# Side-chain changes in a nanobody against a bacterial HEPN domain-containing protein

Target, a bacterial HEPN domain-containing protein: MMPHEEWLIKAEHDLQAAVMLKSNSNLLDTSVYHTQQCAEKALKAFLVYHKREIEKTHHLKPLLDACSAIDHEFFILKKDVIFLSPFAAEFRYPGECLIPDESDVMSAITSAEKILYFIKRKFL

Starting nanobody: QVQLQESGGGLVQAGGSLRLSCAASGHSIRFFHVGWFRQAPGKEREFVGAITSIGGSTSYADSVKDRFTISRDNAKNTVYLEMNNLKPEDTAVYYCAANLRVLVDMRRPSPDAYWGQGTQVTVSS

Predicted complex (target, then binder):
């Protein structure tokens, strides 16, 4: 199995986890974390496919910039990446936790799925 | 592009079994949710069952539950429909459909799906 396929499968797992977790009001913060992870892994899959070095980062913007340097169409994902960026693991620090509502979770899932679908199409 | 080809259809006696194959070419089927649909003469295309790309979770129409099994073999780039205890009402052209979208209603034909050309299954009394 090709390396970019491994990253895409992991991204799909994160999206499914987000969908499953949204049904439990106590786990909404965990749900949106997985939406950010889906986006991160999908962007990394594209970079791996194009044989680029992947920095150890949870920041979506540098990943999107690297993808955009290869394929300018990635510009269309800018708003989704900005929206998902705060859901990375760093807001899990004590005293910095933001609790999303159901509307935030649904929007995050929509944005993550858009990013994943966009990137999967690049491999057709 | 991904291209799908169904095979394994034919004539079978009621109570018999068939295995249909949905072979993909052009791209890995691993990224796709794959659904099986069927269309009997004079009827609308109906959902039979589906398997997800992730974990390979399956779902089935009530009319075929416990008789049909969907599996995938990513190494052979193929999805299977095992049909057991076949009935005359299972007679139809069977289609596989592959969809990249994770958040779709798998029970309905999708305009974004890639479709095979179909294989005829005929179940005689």
């Amino acid at each position: 199995m090709m390396p970019h396929e491994e990253w895409l499968i992991k991204a799909e797992h994160d999206l499914q986890a987000a969908v499953m977790l949204k049904s439990n009001s106590n786990l909404l913060d965990t749900s949106v974390y997985h939406t950010q992870q889906c986006a991160e892994k999908a962007l990394k899959a594209f970079l791996v496919y194009h044989k680029r070095e992947i920095e150890k980062t949870h920041h979506l913007k540098p990943l999107l910039d690297a993808c955009s340097a290869i394929d300018h169409e990635f510009f269309i994902l800018k708003k989704d990446v900005i929206f998902l960026s705060p859901f990375a693991a760093e807001f899990r620090y004590p005293g910095e936790c933001l609790i999303p509502d159901e509307s935030d979770v649904m929007s995050a899932i929509t944005s993550a799925e858009k990013i994943l679908y966009f990137i999967k199409r690049k491999f057709l | 592009q991904v291209q799908l080809q169904e095979s394994g259809g034919g004539l079978v006696q009621a109570g018999g079994s068939l295995r249909l194959s949905c072979a993909a070419s052009g791209h890995s089927i691993r990224f796709f949710h794959v659904g099986w649909f069927r269309q009997a003469p004079g009827k609308e295309r109906e959902f039979v069952g589906a398997i997800t790309s992730i974990g390979g979770s399956t779902s089935y129409a009530d009319s075929v539950k416990d008789r049909f099994t969907i599996s995938r073999d990513n190494a052979k780039n193929t999805v299977y429909l095992e049909m057991n205890n076949l009935k005359p009402e299972d007679t139809a052209v069977y289609y596989c459909a592959a969809n990249l979208r994770v958040l779709v209603d798998m029970r309905r034909p999708s305009p974004d799906a890639y479709w095979g050309q179909g294989t005829q299954v005929t179940v005689s009394s």

The site was largely helical, spanning an N-terminal stretch of the target (Glu5 to Val19) and a C-terminal one (Ile109 to Leu124). The nanobody's CDR1 bridged the two, CDR2 lay against target Glu12, and CDR3 reached target Leu15, Glu113 and Tyr117 onward. Numbering is sequential along each chain.

All structures and binding outcomes were computed, not measured. Each candidate carried swaps in the binder and was compared with the parent sequence, the best design up to that point.

## CDR3 near target Glu113

V102A+A113N was a probable improvement in predicted binding. Binder Val102 had rested against target Leu15 and hydrogen-bonded through its backbone to target Glu113, whereas alanine only grazed these and nearby residues. Binder position 113 made no lasting contact in either form, and binder Ser53 lost its hydrogen bond to target Glu12. The contacts did not explain the gain, although a smaller side chain may have eased crowding. Both swaps were carried forward.

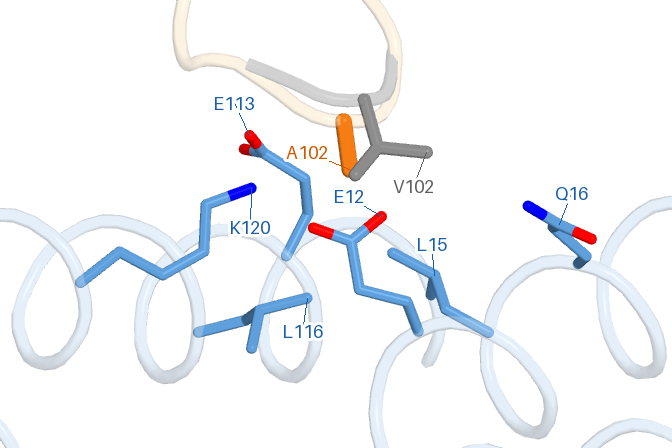
V102A near target Glu12, Leu15 and Glu113, with the old side chain gray, the new one orange and target residues blue. In every panel, a dashed line is a polar contact in that particular model; the text counts only contacts that most of the models share.

R101D+L103R was expected to make a poorer binder than the parent sequence. Asp101 still lay against target Tyr117, but Arg103 gave up leucine's contacts with target Leu15 and Val19, touching target Glu113 and Lys114 instead. Lost nonpolar contact, or an acid placed near Glu113, could account for the decline.

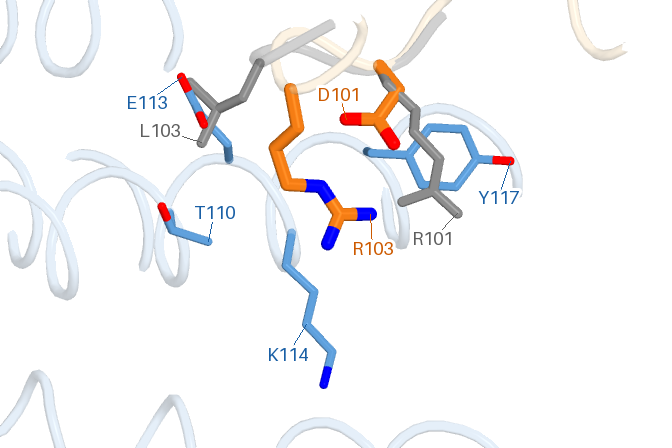
L103R and R101D near target Glu113, Lys114 and Tyr117, with the old binder laid onto the new pose.

## Binder positions 31, 32 and 102

F31T+Y114L was predicted to weaken binding. Binder Phe31 had covered target Glu5, Leu8 and Ile9, while threonine offered only a backbone hydrogen bond to target Lys120, probably being too short to cover that patch. Binder Tyr114's faint contact with target Leu124 also disappeared.

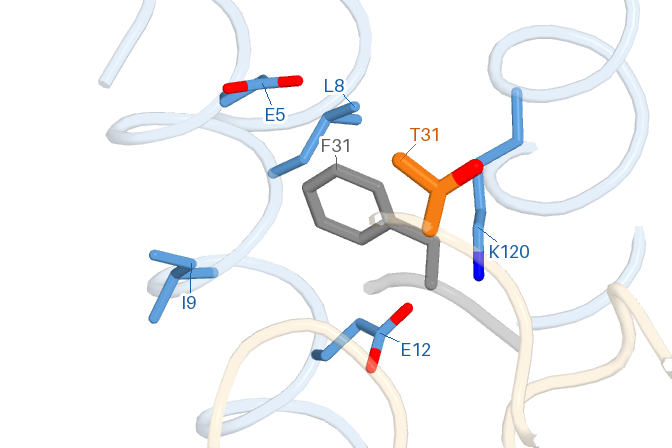
F31T near target Glu5, Leu8, Ile9 and Lys120.

The binder carrying F31R+A102W showed a large loss of predicted affinity. No reliable pose emerged, so new contacts could not be read. A charge facing target Leu8 and Ile9, and a bulky ring in place of binder Ala102, were both plausible causes.

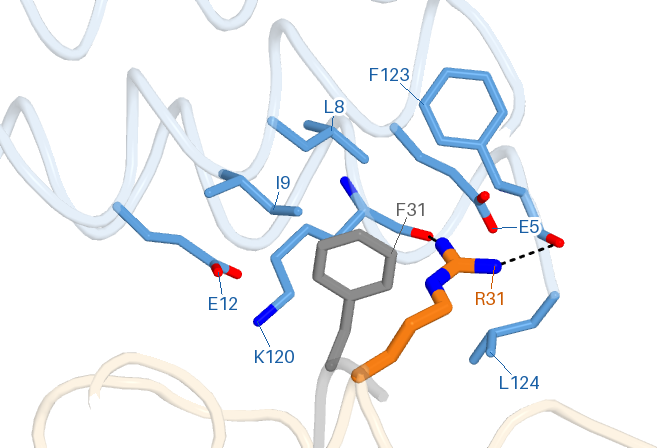
F31R near target Leu8, Ile9 and Lys120.

For F31L+A102V, computed affinity was lower than that of the parent sequence. Leu31 hydrogen-bonded through its backbone to target Lys120 but did not reproduce the ring's contacts with target Glu5, Leu8 and Ile9, suggesting that hydrophobicity alone was insufficient. Val102 added contact with target Glu12 and Leu15 without rescuing the pair.

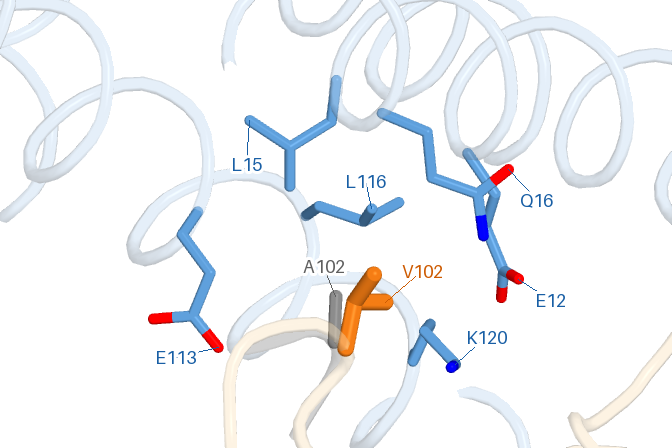
A102V near target Glu12, Leu15 and Glu113.

The affinity predicted for F32L+A102L roughly equalled that of the parent sequence, which was retained. Leu32 lost phenylalanine's contact with target Leu124, while Leu102 settled against target Glu12 and Leu15. Binder His27 and Phe31 gained hydrogen bonds to target Lys120, and binder Leu100 stopped packing against it. Gains and losses may have cancelled, but position 102 could evidently accommodate more than a methyl group.

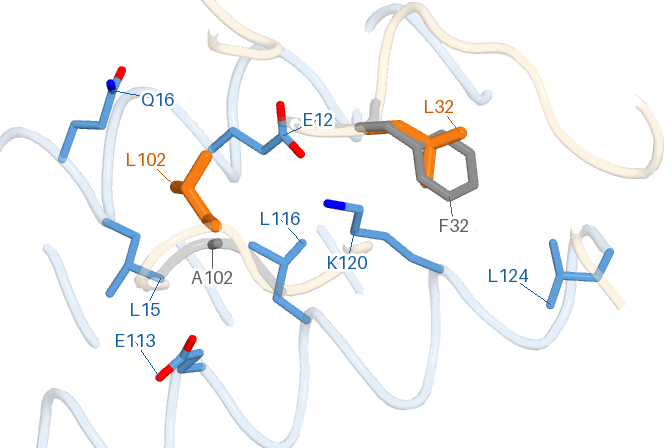
A102L and F32L near target Glu12, Leu15 and Leu124.

## The loop periphery and the Tyr117 face

H33S+R108K was a probable gain in modelled binding. Neither position held a lasting target contact before or after. Elsewhere, binder Arg30 reached target Ile9, binder Ile54 reached target Gln16, and the backbone of binder Phe31 hydrogen-bonded to target Lys120. The effect was presumably indirect, perhaps through loop positioning, and could not be assigned to either swap. Both entered the parent sequence.

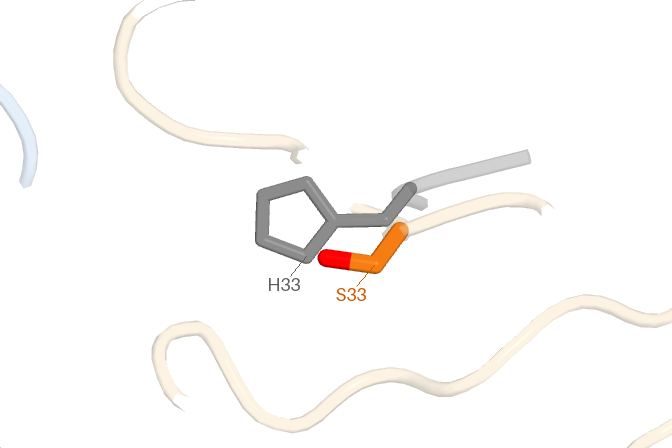
H33S, with no target residue close enough to be drawn.

L100R+R101I was expected to produce a far poorer binder, and its pose could not be placed with confidence. Binder Leu100 had nestled among target Tyr117, Lys120, Arg121 and Leu124, with binder Arg101 also against Tyr117. Leucine suits the ring and hydrocarbon stems of these residues, whereas arginine would bring positive charge beside two basic side chains. The Arg101 swap may also have contributed.

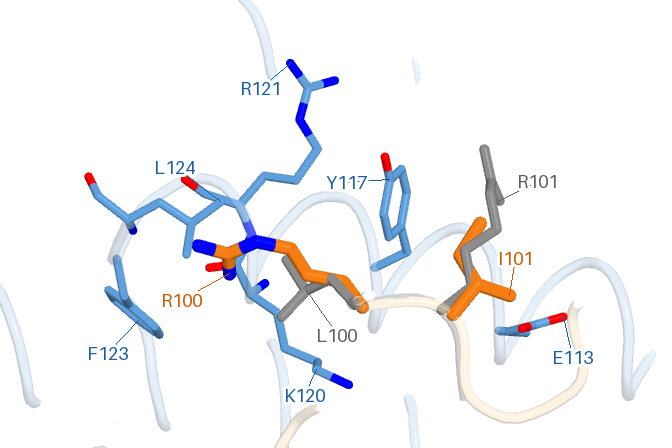
L100R and R101I near target Tyr117, Lys120 and Arg121, with the variant laid onto the earlier design's pose.

S28T+R101T was predicted to reduce binding. Binder position 28 only brushed target Glu5 in either form. Thr101 touched target Glu113 but lost arginine's contact with target Tyr117, the clearest local change and a possible cause.

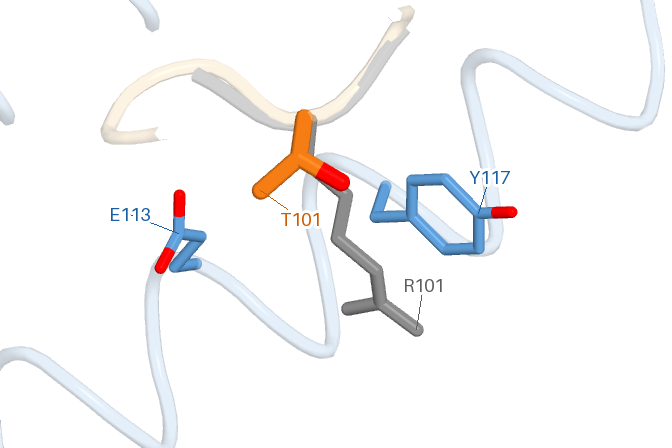
R101T near target Glu113 and Tyr117.

## CDR1, CDR2 and the surface around target Leu15

With H27K+A102F, the binder showed a steep drop in modelled affinity. Lys27 stayed against target Leu124, with the hydrogen bond moving from the backbone of target Phe123 to that of Leu124. Phe102 kept the backbone bond to target Glu113 that alanine made in this parent, and added contact with target Leu15 and Gln16. However, binder Leu103 lost target Leu15 and Val19, and binder Ile54 lost Gln16, so the ring may have displaced its neighbours.

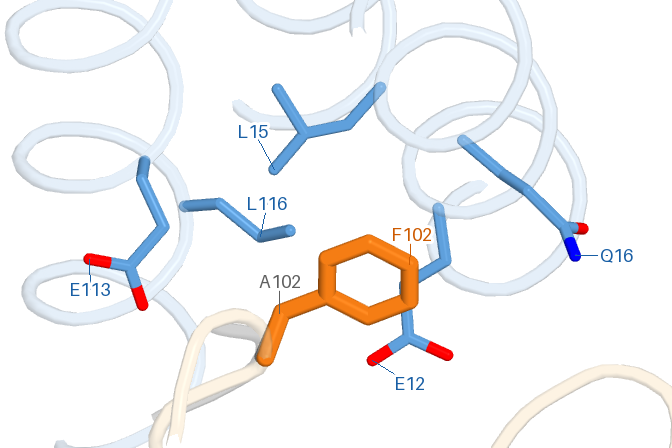
A102F near target Leu15, Gln16 and Glu113.

For I29L+A102V, predicted affinity fell below that of the parent sequence. Binder position 29 stayed off the target. Val102 touched target Glu12 and Leu15 but lacked alanine's backbone hydrogen bond to target Glu113, and binder Arg30 left target Ile9. Valine's branching close to the backbone may have fitted this spot poorly.

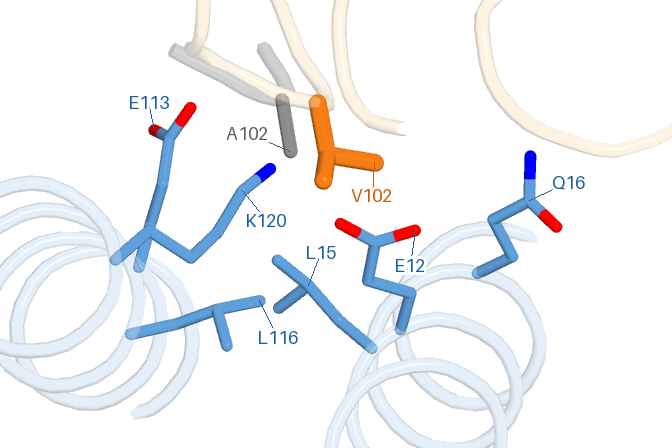
A102V near target Glu12, Leu15, Gln16 and Glu113.

The expected affinity of I54V+R101F trailed that of the parent sequence. Val54 retained contact with target Glu12 and Gln16 and added a backbone hydrogen bond to the latter. Phe101 lay against target Glu113 as well as Tyr117. These contacts did not explain the loss, though the ring lacked arginine's positive charge near Glu113.

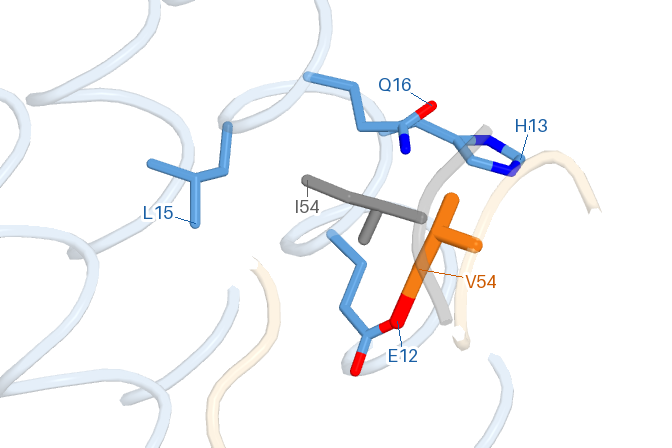
I54V near target Glu12 and Gln16.

R30K+I54A severely impaired computed binding. Lys30 traded arginine's contact with target Ile9 for a salt bridge with target Glu5. Ala54 still touched target Glu12 but no longer reached target Gln16. An exposed salt bridge, which competes with water, may have been poor compensation for the lost packing.

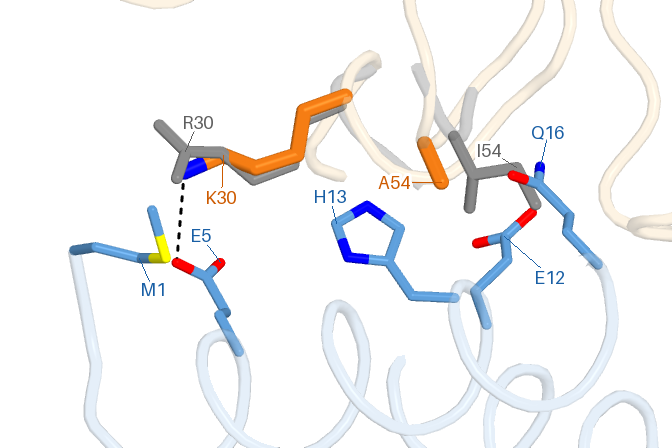
I54A and R30K near target Glu5, Glu12 and Gln16, with the old binder laid onto the new pose.

R30F+D112L was predicted to be a poorer binder than the parent sequence. Phe30 lay against target Glu5 instead of Ile9, and Leu112 lost aspartate's marginal contact with target Tyr117. Binder Phe31 exchanged target Glu5 and Ile9 for target Phe123 and Leu124, while binder Ile54 lost target Gln16. CDR1 appeared to have shifted to a less favourable position.

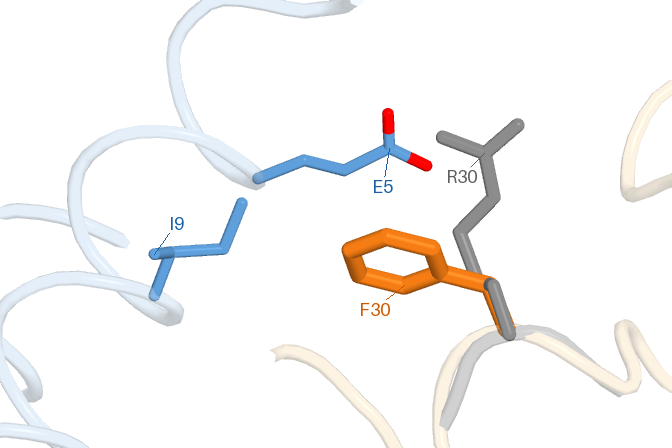
R30F near target Glu5 and Ile9, with the old binder laid onto the new pose.

S53A+A102V was predicted to weaken the interaction. Removing the hydroxyl of binder Ser53 ended its light contact with target Glu12. Val102 again touched target Glu12 and Leu15 while losing the backbone bond to target Glu113. Restoring valine had now accompanied a decline with several different partner swaps, which suggested, without isolating it, a preference for alanine.

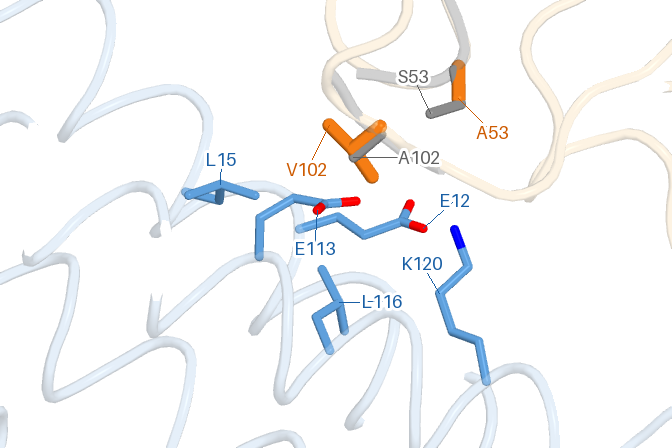
A102V and S53A near target Glu12, Leu15 and Glu113.

## CDR3 along the target's C-terminal helix

The binder carrying F32Y+L100M showed a large loss of computed affinity. Met100 preserved leucine's contacts with target Tyr117, Lys120 and Arg121 but missed target Leu124, which Tyr32 also no longer grazed. Binder Arg30 and Phe31 both lost target Ile9, and Phe31 lost its backbone bond to Lys120. Seemingly conservative swaps may thus have loosened both ends of the site.

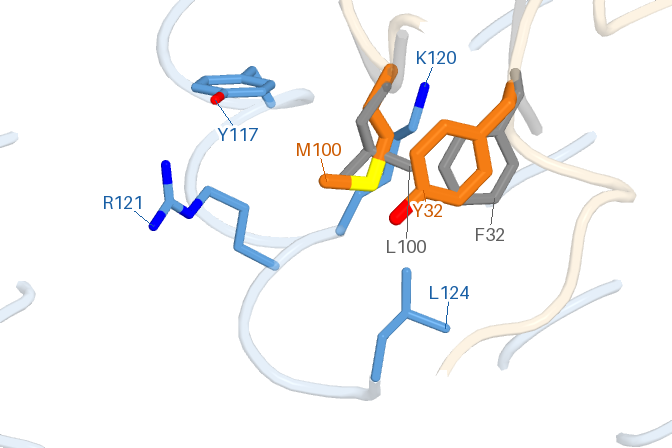
L100M and F32Y near target Tyr117, Lys120, Arg121 and Leu124.

For L103I+M106F, predicted affinity was higher than that of the parent sequence. Ile103 remained against target Glu113 but gave up leucine's backbone bond to it and the contacts with target Leu15 and Val19. Binder position 106 stayed off the target. Meanwhile, binder Arg101 reached Glu113, binder Ser53 hydrogen-bonded to target Glu12, and binder Phe31 gained packing against target Lys120. The benefit may have come from this resettling. Both swaps were carried forward.

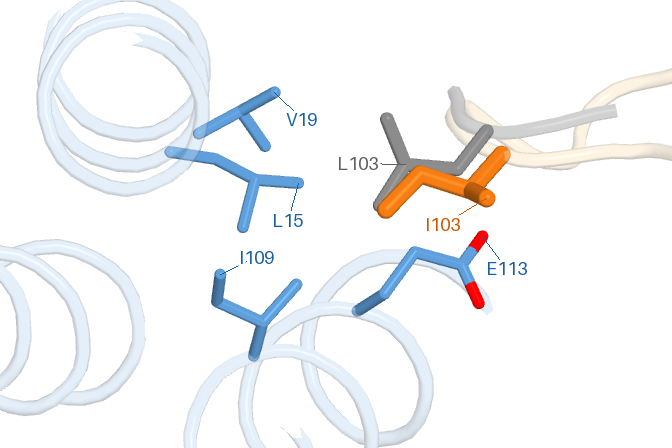
L103I near target Leu15, Val19 and Glu113.

The modelled affinity of S53H+A102F fell far short of the parent sequence. His53 preserved the hydrogen bond to target Glu12. Phe102 kept its backbone bond and spread over target Leu15, Gln16 and Glu113, but binder Ile54 lost Leu15, and binder Arg101 and Ile103 stopped packing against Glu113. The ring again seemed to gain contacts at its neighbours' expense.

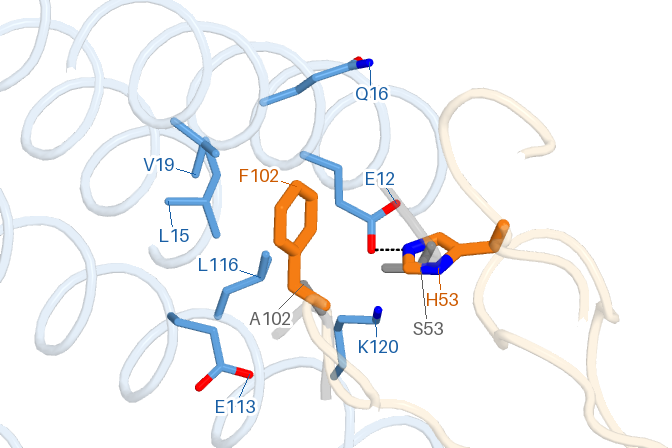
A102F and S53H near target Glu12, Leu15, Gln16 and Glu113.

## The resulting interface

The best design combined H33S+V102A+L103I+M106F+R108K+A113N. It was predicted to bind far better than the starting nanobody, with a confidently modelled interface.

Its sequence was: QVQLQESGGGLVQAGGSLRLSCAASGHSIRFFSVGWFRQAPGKEREFVGAITSIGGSTSYADSVKDRFTISRDNAKNTVYLEMNNLKPEDTAVYYCAANLRAIVDFRKPSPDNYWGQGTQVTVSS

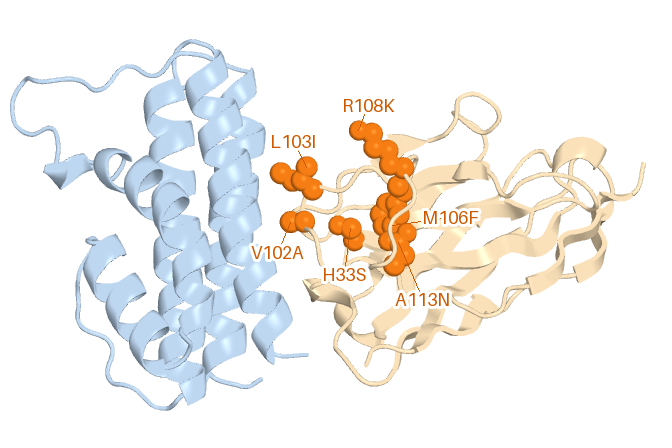
The whole final complex, with the target pale blue, the binder pale orange and side chains that differ from the start shown as orange spheres.

Because swaps came in pairs, preferences at single positions remain inferences. The predictions favoured two hydrophobic anchors in the binder: aromatic Phe31 over target Glu5, Leu8 and Ile9, and Leu100 among target Tyr117, Lys120, Arg121 and Leu124. Both also hydrogen-bonded through their backbones to Lys120.

Around target Glu113, they favoured a long, basic Arg101 forming a salt bridge while lying against Tyr117, a small Ala102 making a backbone hydrogen bond, and an aliphatic Ile103. On the N-terminal side, they favoured binder Arg30 against target Ile9, a hydrogen-bonding Ser53 at target Glu12, and a full-sized Ile54 across target Glu12, Leu15 and Gln16.

The predictions argued against charged or smaller replacements for Phe31, arginine or methionine in place of Leu100, and removal of Arg101's positive charge. At binder position 102, leucine appeared tolerable, valine was disfavoured, and aromatic rings accompanied large predicted losses.